# Side-chain edits at the interface of a minibinder with RlpA

## The starting interface

The starting design was an 83-residue helical minibinder that lay with its fourth helix across loops and short stretches of strand in its target, the endolytic peptidoglycan transglycosylase RlpA from Pseudomonadota.

Target sequence: MHWTGWLASGLALTCGIASADAATQGPKRFSGIAAFYDTNYAGRTASGERYDPNKFTAAHRTLPFGTRLRVVDTRTKRSVVVVINDRGPFTKGRVIDLSLAAAKALRMTTRGLIKVTAIEQPAAFTTAAKPQAR

Starting binder sequence: MSFKELVEELKKATLEDIKKEPKKYGKLFKEIGEALKGDDDADREYHQKSFTFKQYVKKGDDKEAEDVKKELKDFLERALAAQ

Modelled complex:
């Protein structure tokens, strides 16, 4: 009568079947305000590379360099994939700074600041995409 | 003009002052950026913050512009102290 009736309703069992916990958890995601690099910026990123405005890169506070993110404009649903190669932004509310190319692909350069959801791509996902001999 | 003098000029400026004279303060922002070249971490953070500030001013989001202006001032004070 106690907790058995609650458990036997089957809702938790069908929704929480053990095979769903690891396989159905998608990539991690976060949301917030995105900006992009000033066209006058020509310095080095925190990874040691020169900033290249024509590559699809981004800055994040803590994600490992080389992390791939799909960045989605929550208003327009446009998206772009970027690679983390820099640190910051360290301003409250800001979660990512996009390269100029990424900002142009999102058509956000006139607005300057947009709300985004960023979705991590699986770093260990290998479909024979490991370095080939070529 | 010294980096300290540039920073003091920015600290004296109100948001209203900056809106009224965009060419004057555009030049000031550029000169501050030039003074930070040679320190890659400071150069990067400066451009991130100053560009964000300018975007909030352009959007008319004064509350956010003031918040970023305060952060930019605090950053520049730290950059001065680290020299």

Binder residues Asp40, Arg44 and His47 faced the target's Tyr41, Arg44 and Asp86. Further along the helix, Gln48, Lys49 and Thr52 met the target's Arg87–Arg94 loop, Phe51 lay against target Phe36 and Asp38, and Gln55, Tyr56 and Lys59 gathered around target Leu113. From the fifth helix, Glu71 reached target Thr91.

All structures and effects were computed, by comparing predicted interfaces, and none was measured. Each step edited the binder's parent sequence, the best design up to that point, which was replaced only when a variant improved on it.

## The middle of the fourth helix and its neighbours

In the Thr52→Glu variant, the binder's predicted hold on the target was weaker. Threonine had packed against and hydrogen-bonded to target Arg94. Glutamate formed a salt bridge with that arginine and also reached target Thr91 and Leu113. The added contacts brought no benefit, possibly because partly burying a carboxylate cost more than they returned.

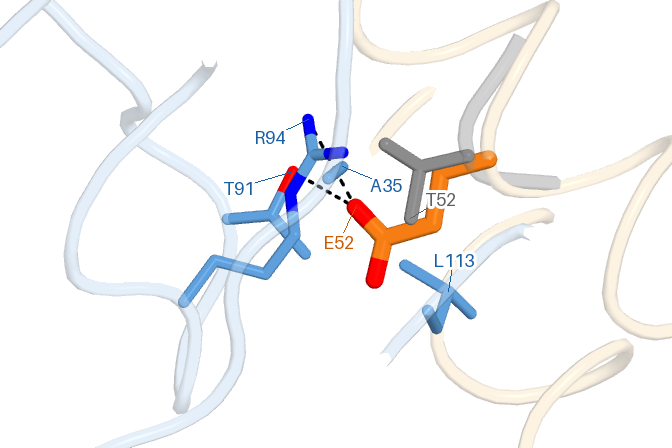
Thr52→Glu beside target Thr91, Arg94 and Leu113, with the old side chain gray, the new one orange and target residues blue. These views use one predicted model apiece and draw its polar contacts as dashes; the text follows the consensus of the predictions, so the two can differ.

Upon Gln48→Met, the modelled complex formed far less readily. Glutamine had hydrogen-bonded to the backbone of target Arg87, and the variant could not be placed with confidence. Methionine is similar in length but cannot donate a hydrogen bond, suggesting that the polar tip mattered.

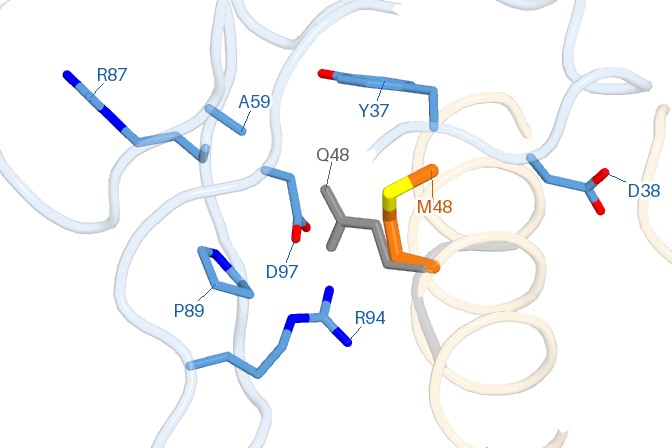
Gln48→Met among target Tyr37, Arg87, Pro89 and Arg94.

Our calculations indicated that Asp43→Ile with Phe51→Asn strongly disfavored complex formation. Asp43 had only grazed target Tyr41 and Gly43, whereas Phe51 had rested on target Phe36 and Asp38. No reliable arrangement emerged. Loss of the ring was a plausible cause, although the edits were not separated.

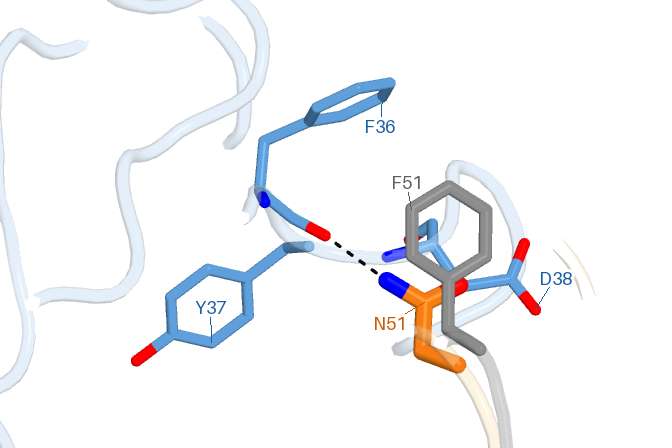
Phe51→Asn beside target Phe36, Tyr37 and Asp38.

With His47→Met and Gln55→Lys, the predicted hold was much weaker, and the binder's position became uncertain. Histidine had lain against target Tyr41, and glutamine against target Gly112 and Leu113. Either removing a ring or bringing a charge to a nonpolar patch could have been responsible.

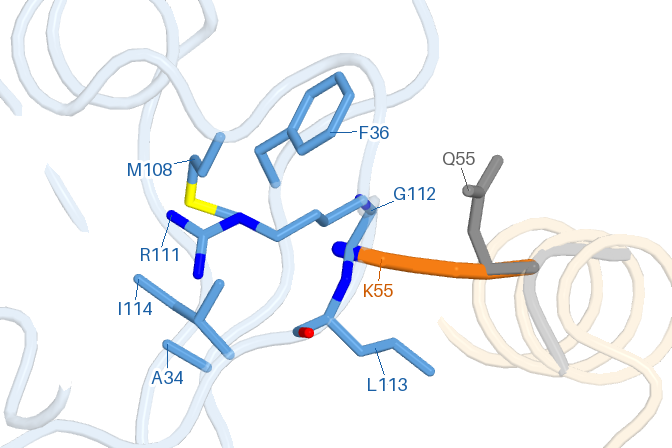
Gln55→Lys, laid onto the earlier design's pose, near target Arg111, Gly112 and Leu113.

Upon combining Phe51→Arg with Thr52→Glu, the complex was predicted to form far less readily. The former contacts with target Phe36, Asp38 and Arg94 gave way to an unresolved placement. Glu52 alone had done less damage, implicating Arg51, even though target Asp38 offered it an opposite charge.

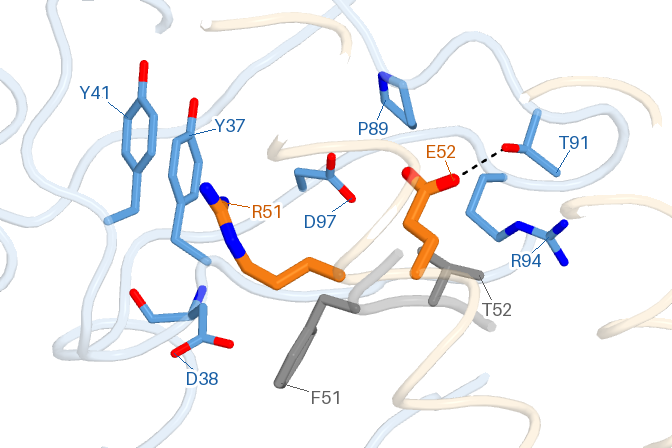
Phe51→Arg and Thr52→Glu near target Asp38, Thr91 and Arg94.

By our calculations, Phe51→Met alone strongly disfavored the complex, again leaving no dependable binding geometry. Methionine preserved the nonpolar character of the position, so the surface at target Phe36 and Asp38 appeared to need a broad, rigid ring as well.

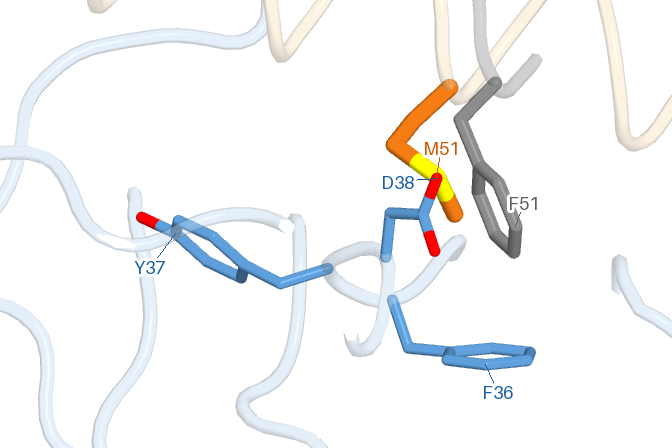
Phe51→Met beside target Phe36, Tyr37 and Asp38.

## The flanks of the interface

In the Glu71→Leu variant, the computed hold was far weaker. Glutamate had touched target Thr91 and hydrogen-bonded to it, which leucine could not do, and the binder no longer docked convincingly. This polar contact from the fifth helix probably helped to secure the target loop.

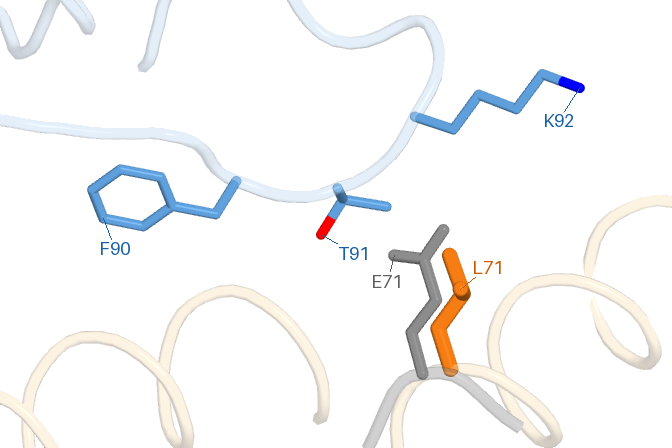
Glu71→Leu near target Phe90, Thr91 and Lys92.

Upon Glu21→Asp and Gln55→Leu, the modelled complex formed more readily, and both edits entered the parent sequence. Position 21, in a binder loop, made no lasting target contact in either form. Leu55 lay on target Gly112 and Leu113 as glutamine had, while binder Arg44 gained target Thr45 and Phe51 gained target Tyr37. A better nonpolar match at position 55 was a likely but unisolated explanation.

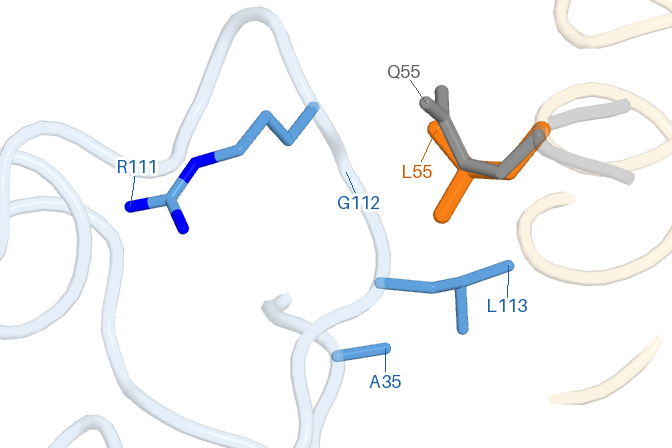
Gln55→Leu beside target Arg111, Gly112 and Leu113.

## The binder against the Phe90–Thr91 loop

The calculations indicated that Asp40→Asn with Lys49→His strongly disfavored complex formation. Asn40 gave up the aspartate's salt bridge to target Arg44. His49 traded the lysine's hydrogen bond to the backbone of target Phe90 for packing on Phe90 and Thr91 and a hydrogen bond to Thr91. Binder Arg44 and His47 also lost contact with target Thr45 and Asp38, respectively, and the new contacts apparently did not compensate.

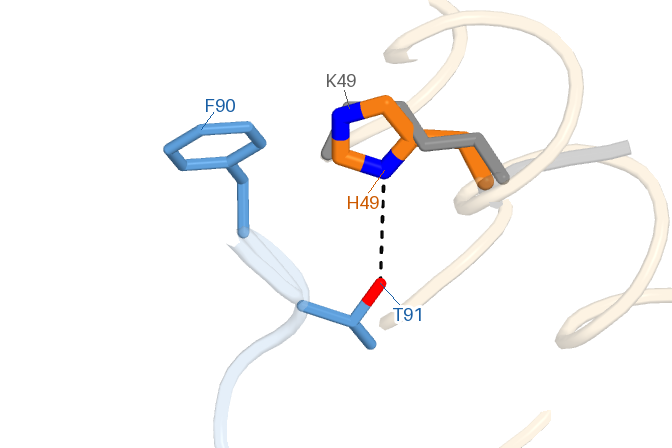
Lys49→His beside target Phe90 and Thr91.

In the variant carrying Asp40→Asn and Asp41→Ile, the predicted hold was stronger, and this became the parent sequence. The salt bridge at position 40 was again lost, but Ile41 packed against target Phe90, where aspartate had made no steady contact. The binder shifted, and its Arg44 left target residues 44–46 to pack on target Tyr37, hydrogen-bond to the Arg87 backbone and pair with Asp97. The new nonpolar contact may have favored this seating.

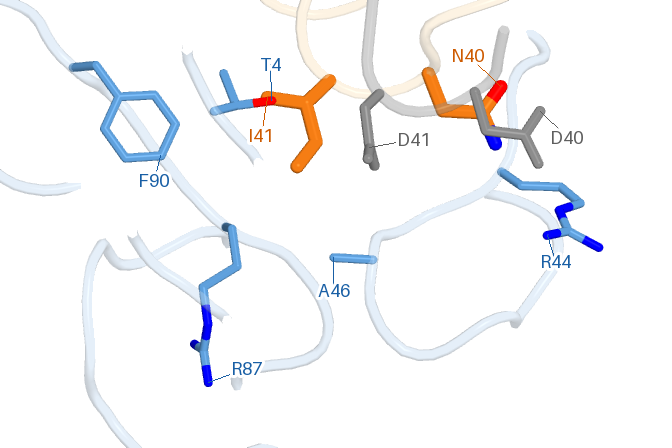
Asp41→Ile and Asp40→Asn near target Arg44, Arg87 and Phe90.

Upon Lys49→His in this background, the complex was predicted to form more readily, and the edit was kept. Histidine preserved the packing and hydrogen bond with target Thr91 while removing a positive charge near target Arg94. Binder Glu45 gained hydrogen bonds to Thr91 and no longer lay close to the like charge of target Asp97. This variant differed from the much poorer Asn40/His49 variant only by Ile41, which showed how strongly that residue mattered in this combination.

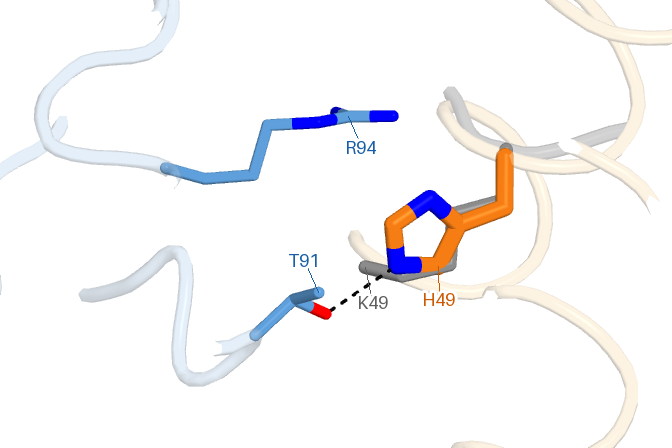
Lys49→His beside target Thr91 and Arg94.

Our calculations indicated that Glu45→Arg with Glu71→Phe heavily disfavored the complex, for which no trustworthy arrangement was found. Glu45 had packed on target Pro89 and hydrogen-bonded to Phe90 and Thr91, while Glu71 had by then formed a salt bridge with target Arg94. Both carboxylates were removed together, so their contributions could not be distinguished.

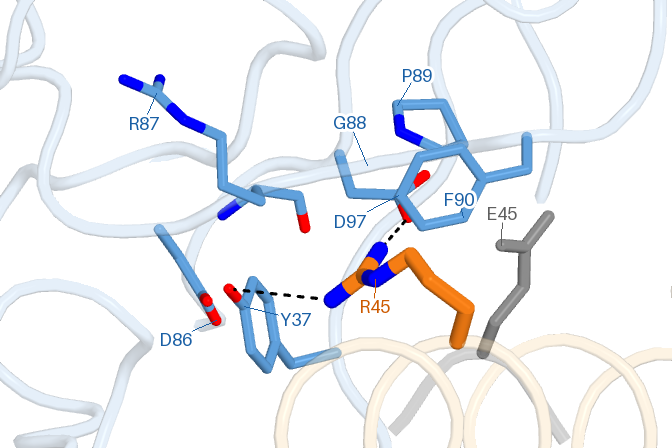
Glu45→Arg near target Arg87, Pro89, Phe90 and Asp97.

With Glu45→Asp and His49→Arg, the modelled hold was much weaker. Aspartate touched target Phe90 but made none of the glutamate's hydrogen bonds, and arginine only brushed the loop where histidine had bonded to target Thr91. The binder moved, and its Ile41 lost target Phe90. The shorter acid may have lacked reach, and arginine restored a positive charge at position 49.

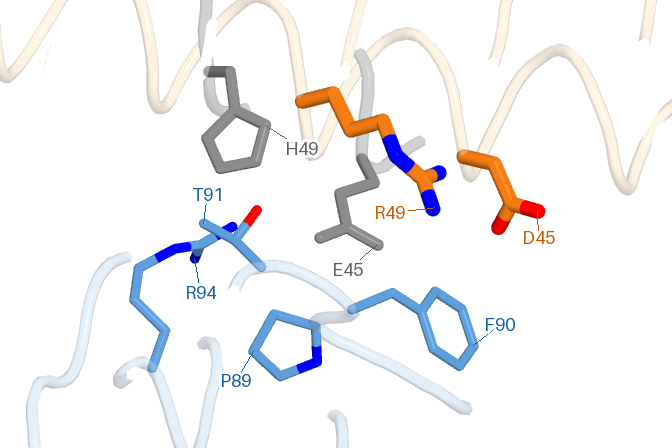
Glu45→Asp and His49→Arg near target Pro89, Phe90, Thr91 and Arg94.

## Contacts along the length of the binding face

Upon Phe51→Met and Leu55→Phe, the computed complex formed far less readily and had no well-defined geometry. Phe51 had covered target Phe36, Asp38 and Thr39, while Leu55 now only skimmed target residues 109–112. Met51 had already been damaging alone, so little could be concluded about Phe55.

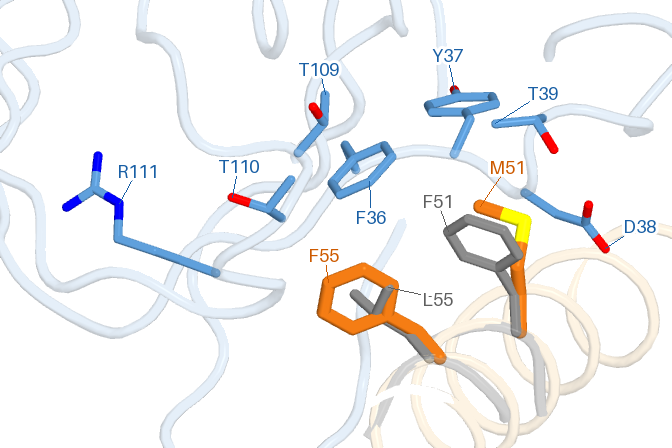
Phe51→Met and Leu55→Phe, laid onto the earlier design's pose, near target Phe36, Asp38, Thr110 and Arg111.

The calculations showed that Glu71→Lys strongly disfavored complex formation. Lysine still touched target Thr91, but the salt bridge to target Arg94 disappeared, and binder Glu45 lost target Pro89. A new hydrogen bond from binder His47 to target Asp38 did not make up the loss. Together with the leucine result, this suggested a need for an acidic hydrogen-bond acceptor.

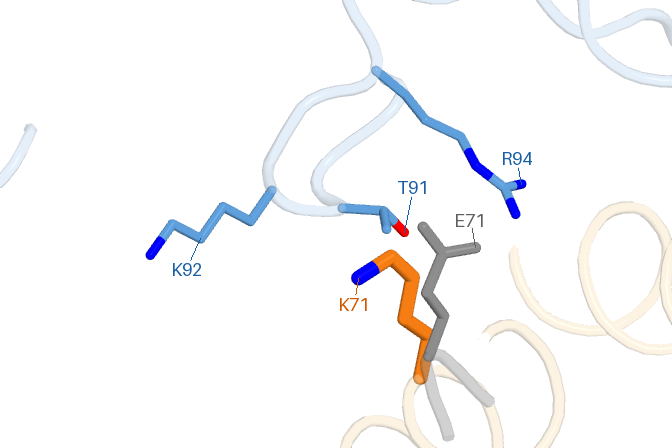
Glu71→Lys near target Thr91, Lys92 and Arg94.

In the variant with Ile41→Val and Arg78→His, the predicted hold was essentially unchanged, and the parent sequence was retained. Valine packed against target Arg87 and Phe90 as isoleucine had, while His78 lost the arginine's marginal contact with target Phe90 and Thr91. A slightly smaller branched side chain seemed sufficient at position 41.

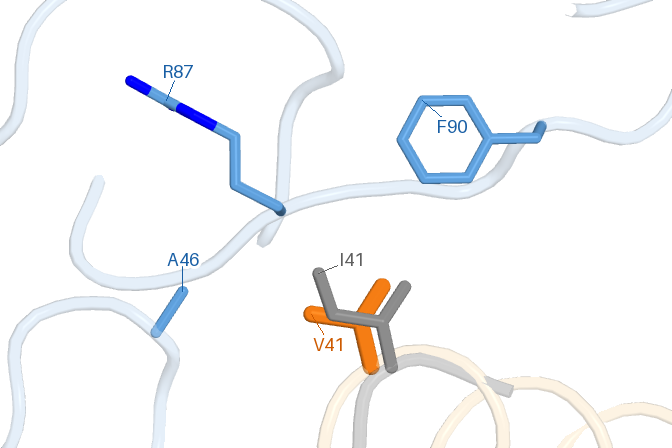
Ile41→Val beside target Ala46, Arg87 and Phe90.

Upon Asp43→Tyr and Glu45→Met, the modelled complex formed much less readily. Tyrosine packed on target Tyr41 and Gly43, improving on the aspartate's glancing contact, but methionine lost the hydrogen bonds to target Phe90 and Thr91. The binder shifted, with its Ile41 leaving Phe90 and its Arg44 leaving target Tyr37 and Arg87. As in the Asp45 variant, this suggested that Glu45 helped to set the binder's position.

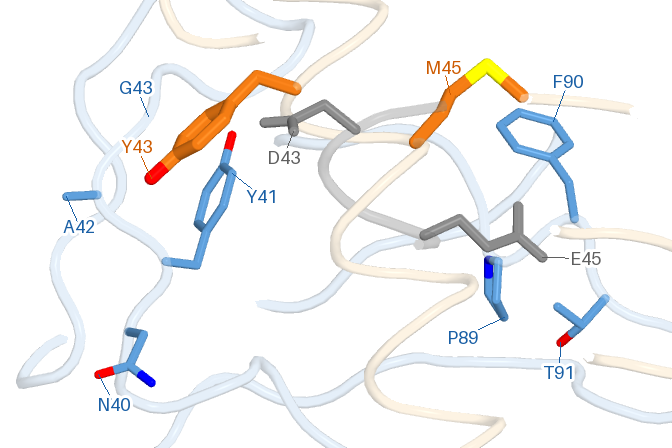
Glu45→Met and Asp43→Tyr near target Tyr41, Gly43, Phe90 and Thr91.

Our calculations indicated that Phe51→His with Tyr56→Lys strongly disfavored complex formation. Histidine kept target Asp38 but lost Phe36 and Thr39. Lysine kept the hydrogen bond to the backbone of target Arg111, but not the tyrosine's bond to Leu113 or its packing on both residues. Reduced aromatic packing at either site could have accounted for the result.

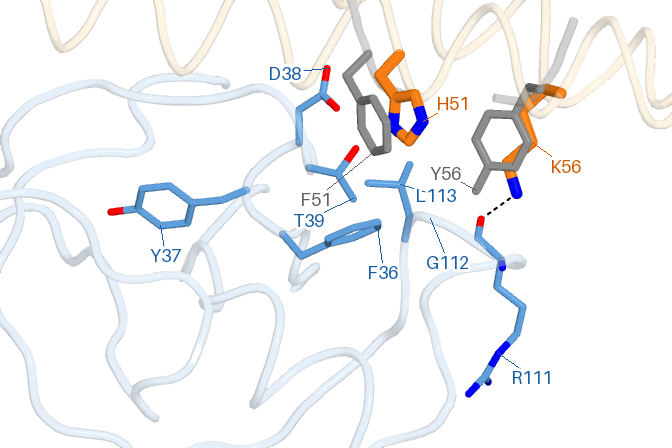
Phe51→His and Tyr56→Lys near target Phe36, Asp38, Arg111 and Leu113.

## What the predictions favored at this surface

The best design carried Glu21→Asp, Asp40→Asn, Asp41→Ile, Lys49→His and Gln55→Leu. Its predicted interface was confidently modelled and far better than that of the starting design.

Final binder sequence: MSFKELVEELKKATLEDIKKDPKKYGKLFKEIGEALKGDNIADREYHQHSFTFKLYVKKGDDKEAEDVKKELKDFLERALAAQ

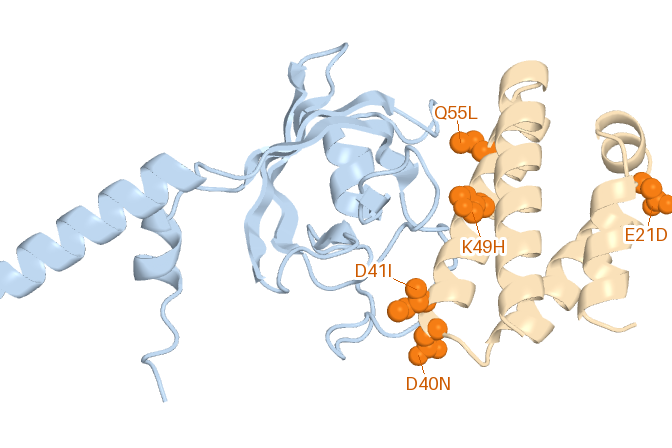
The whole final complex, with the target pale blue, the binder pale orange and side chains that differ from the start as orange spheres.

The predictions favored a binder that met the target's Arg87–Arg94 loop with both nonpolar packing and well-placed polar groups. This meant isoleucine or valine at binder position 41 against target Phe90, glutamate at 45 for the loop backbone, and glutamate at 71 for target Thr91 and Arg94. With Ile41 present, histidine was preferred to lysine at 49. Gln48 supplied hydrogen bonds, finally to target Phe36 and Arg94, and binder Arg44, which was never varied, paired with target Asp97.

Further along the helix, the predictions favored phenylalanine at 51 over target Phe36, Asp38 and Thr39, and threonine over glutamate at 52. Tyr56 against target Arg111 and Leu113, and leucine at 55, were also supported, though only by paired edits. The changes to avoid were replacing Phe51, removing the polar tip of Gln48, shortening or replacing Glu45, and putting a nonpolar or positive side chain at 71.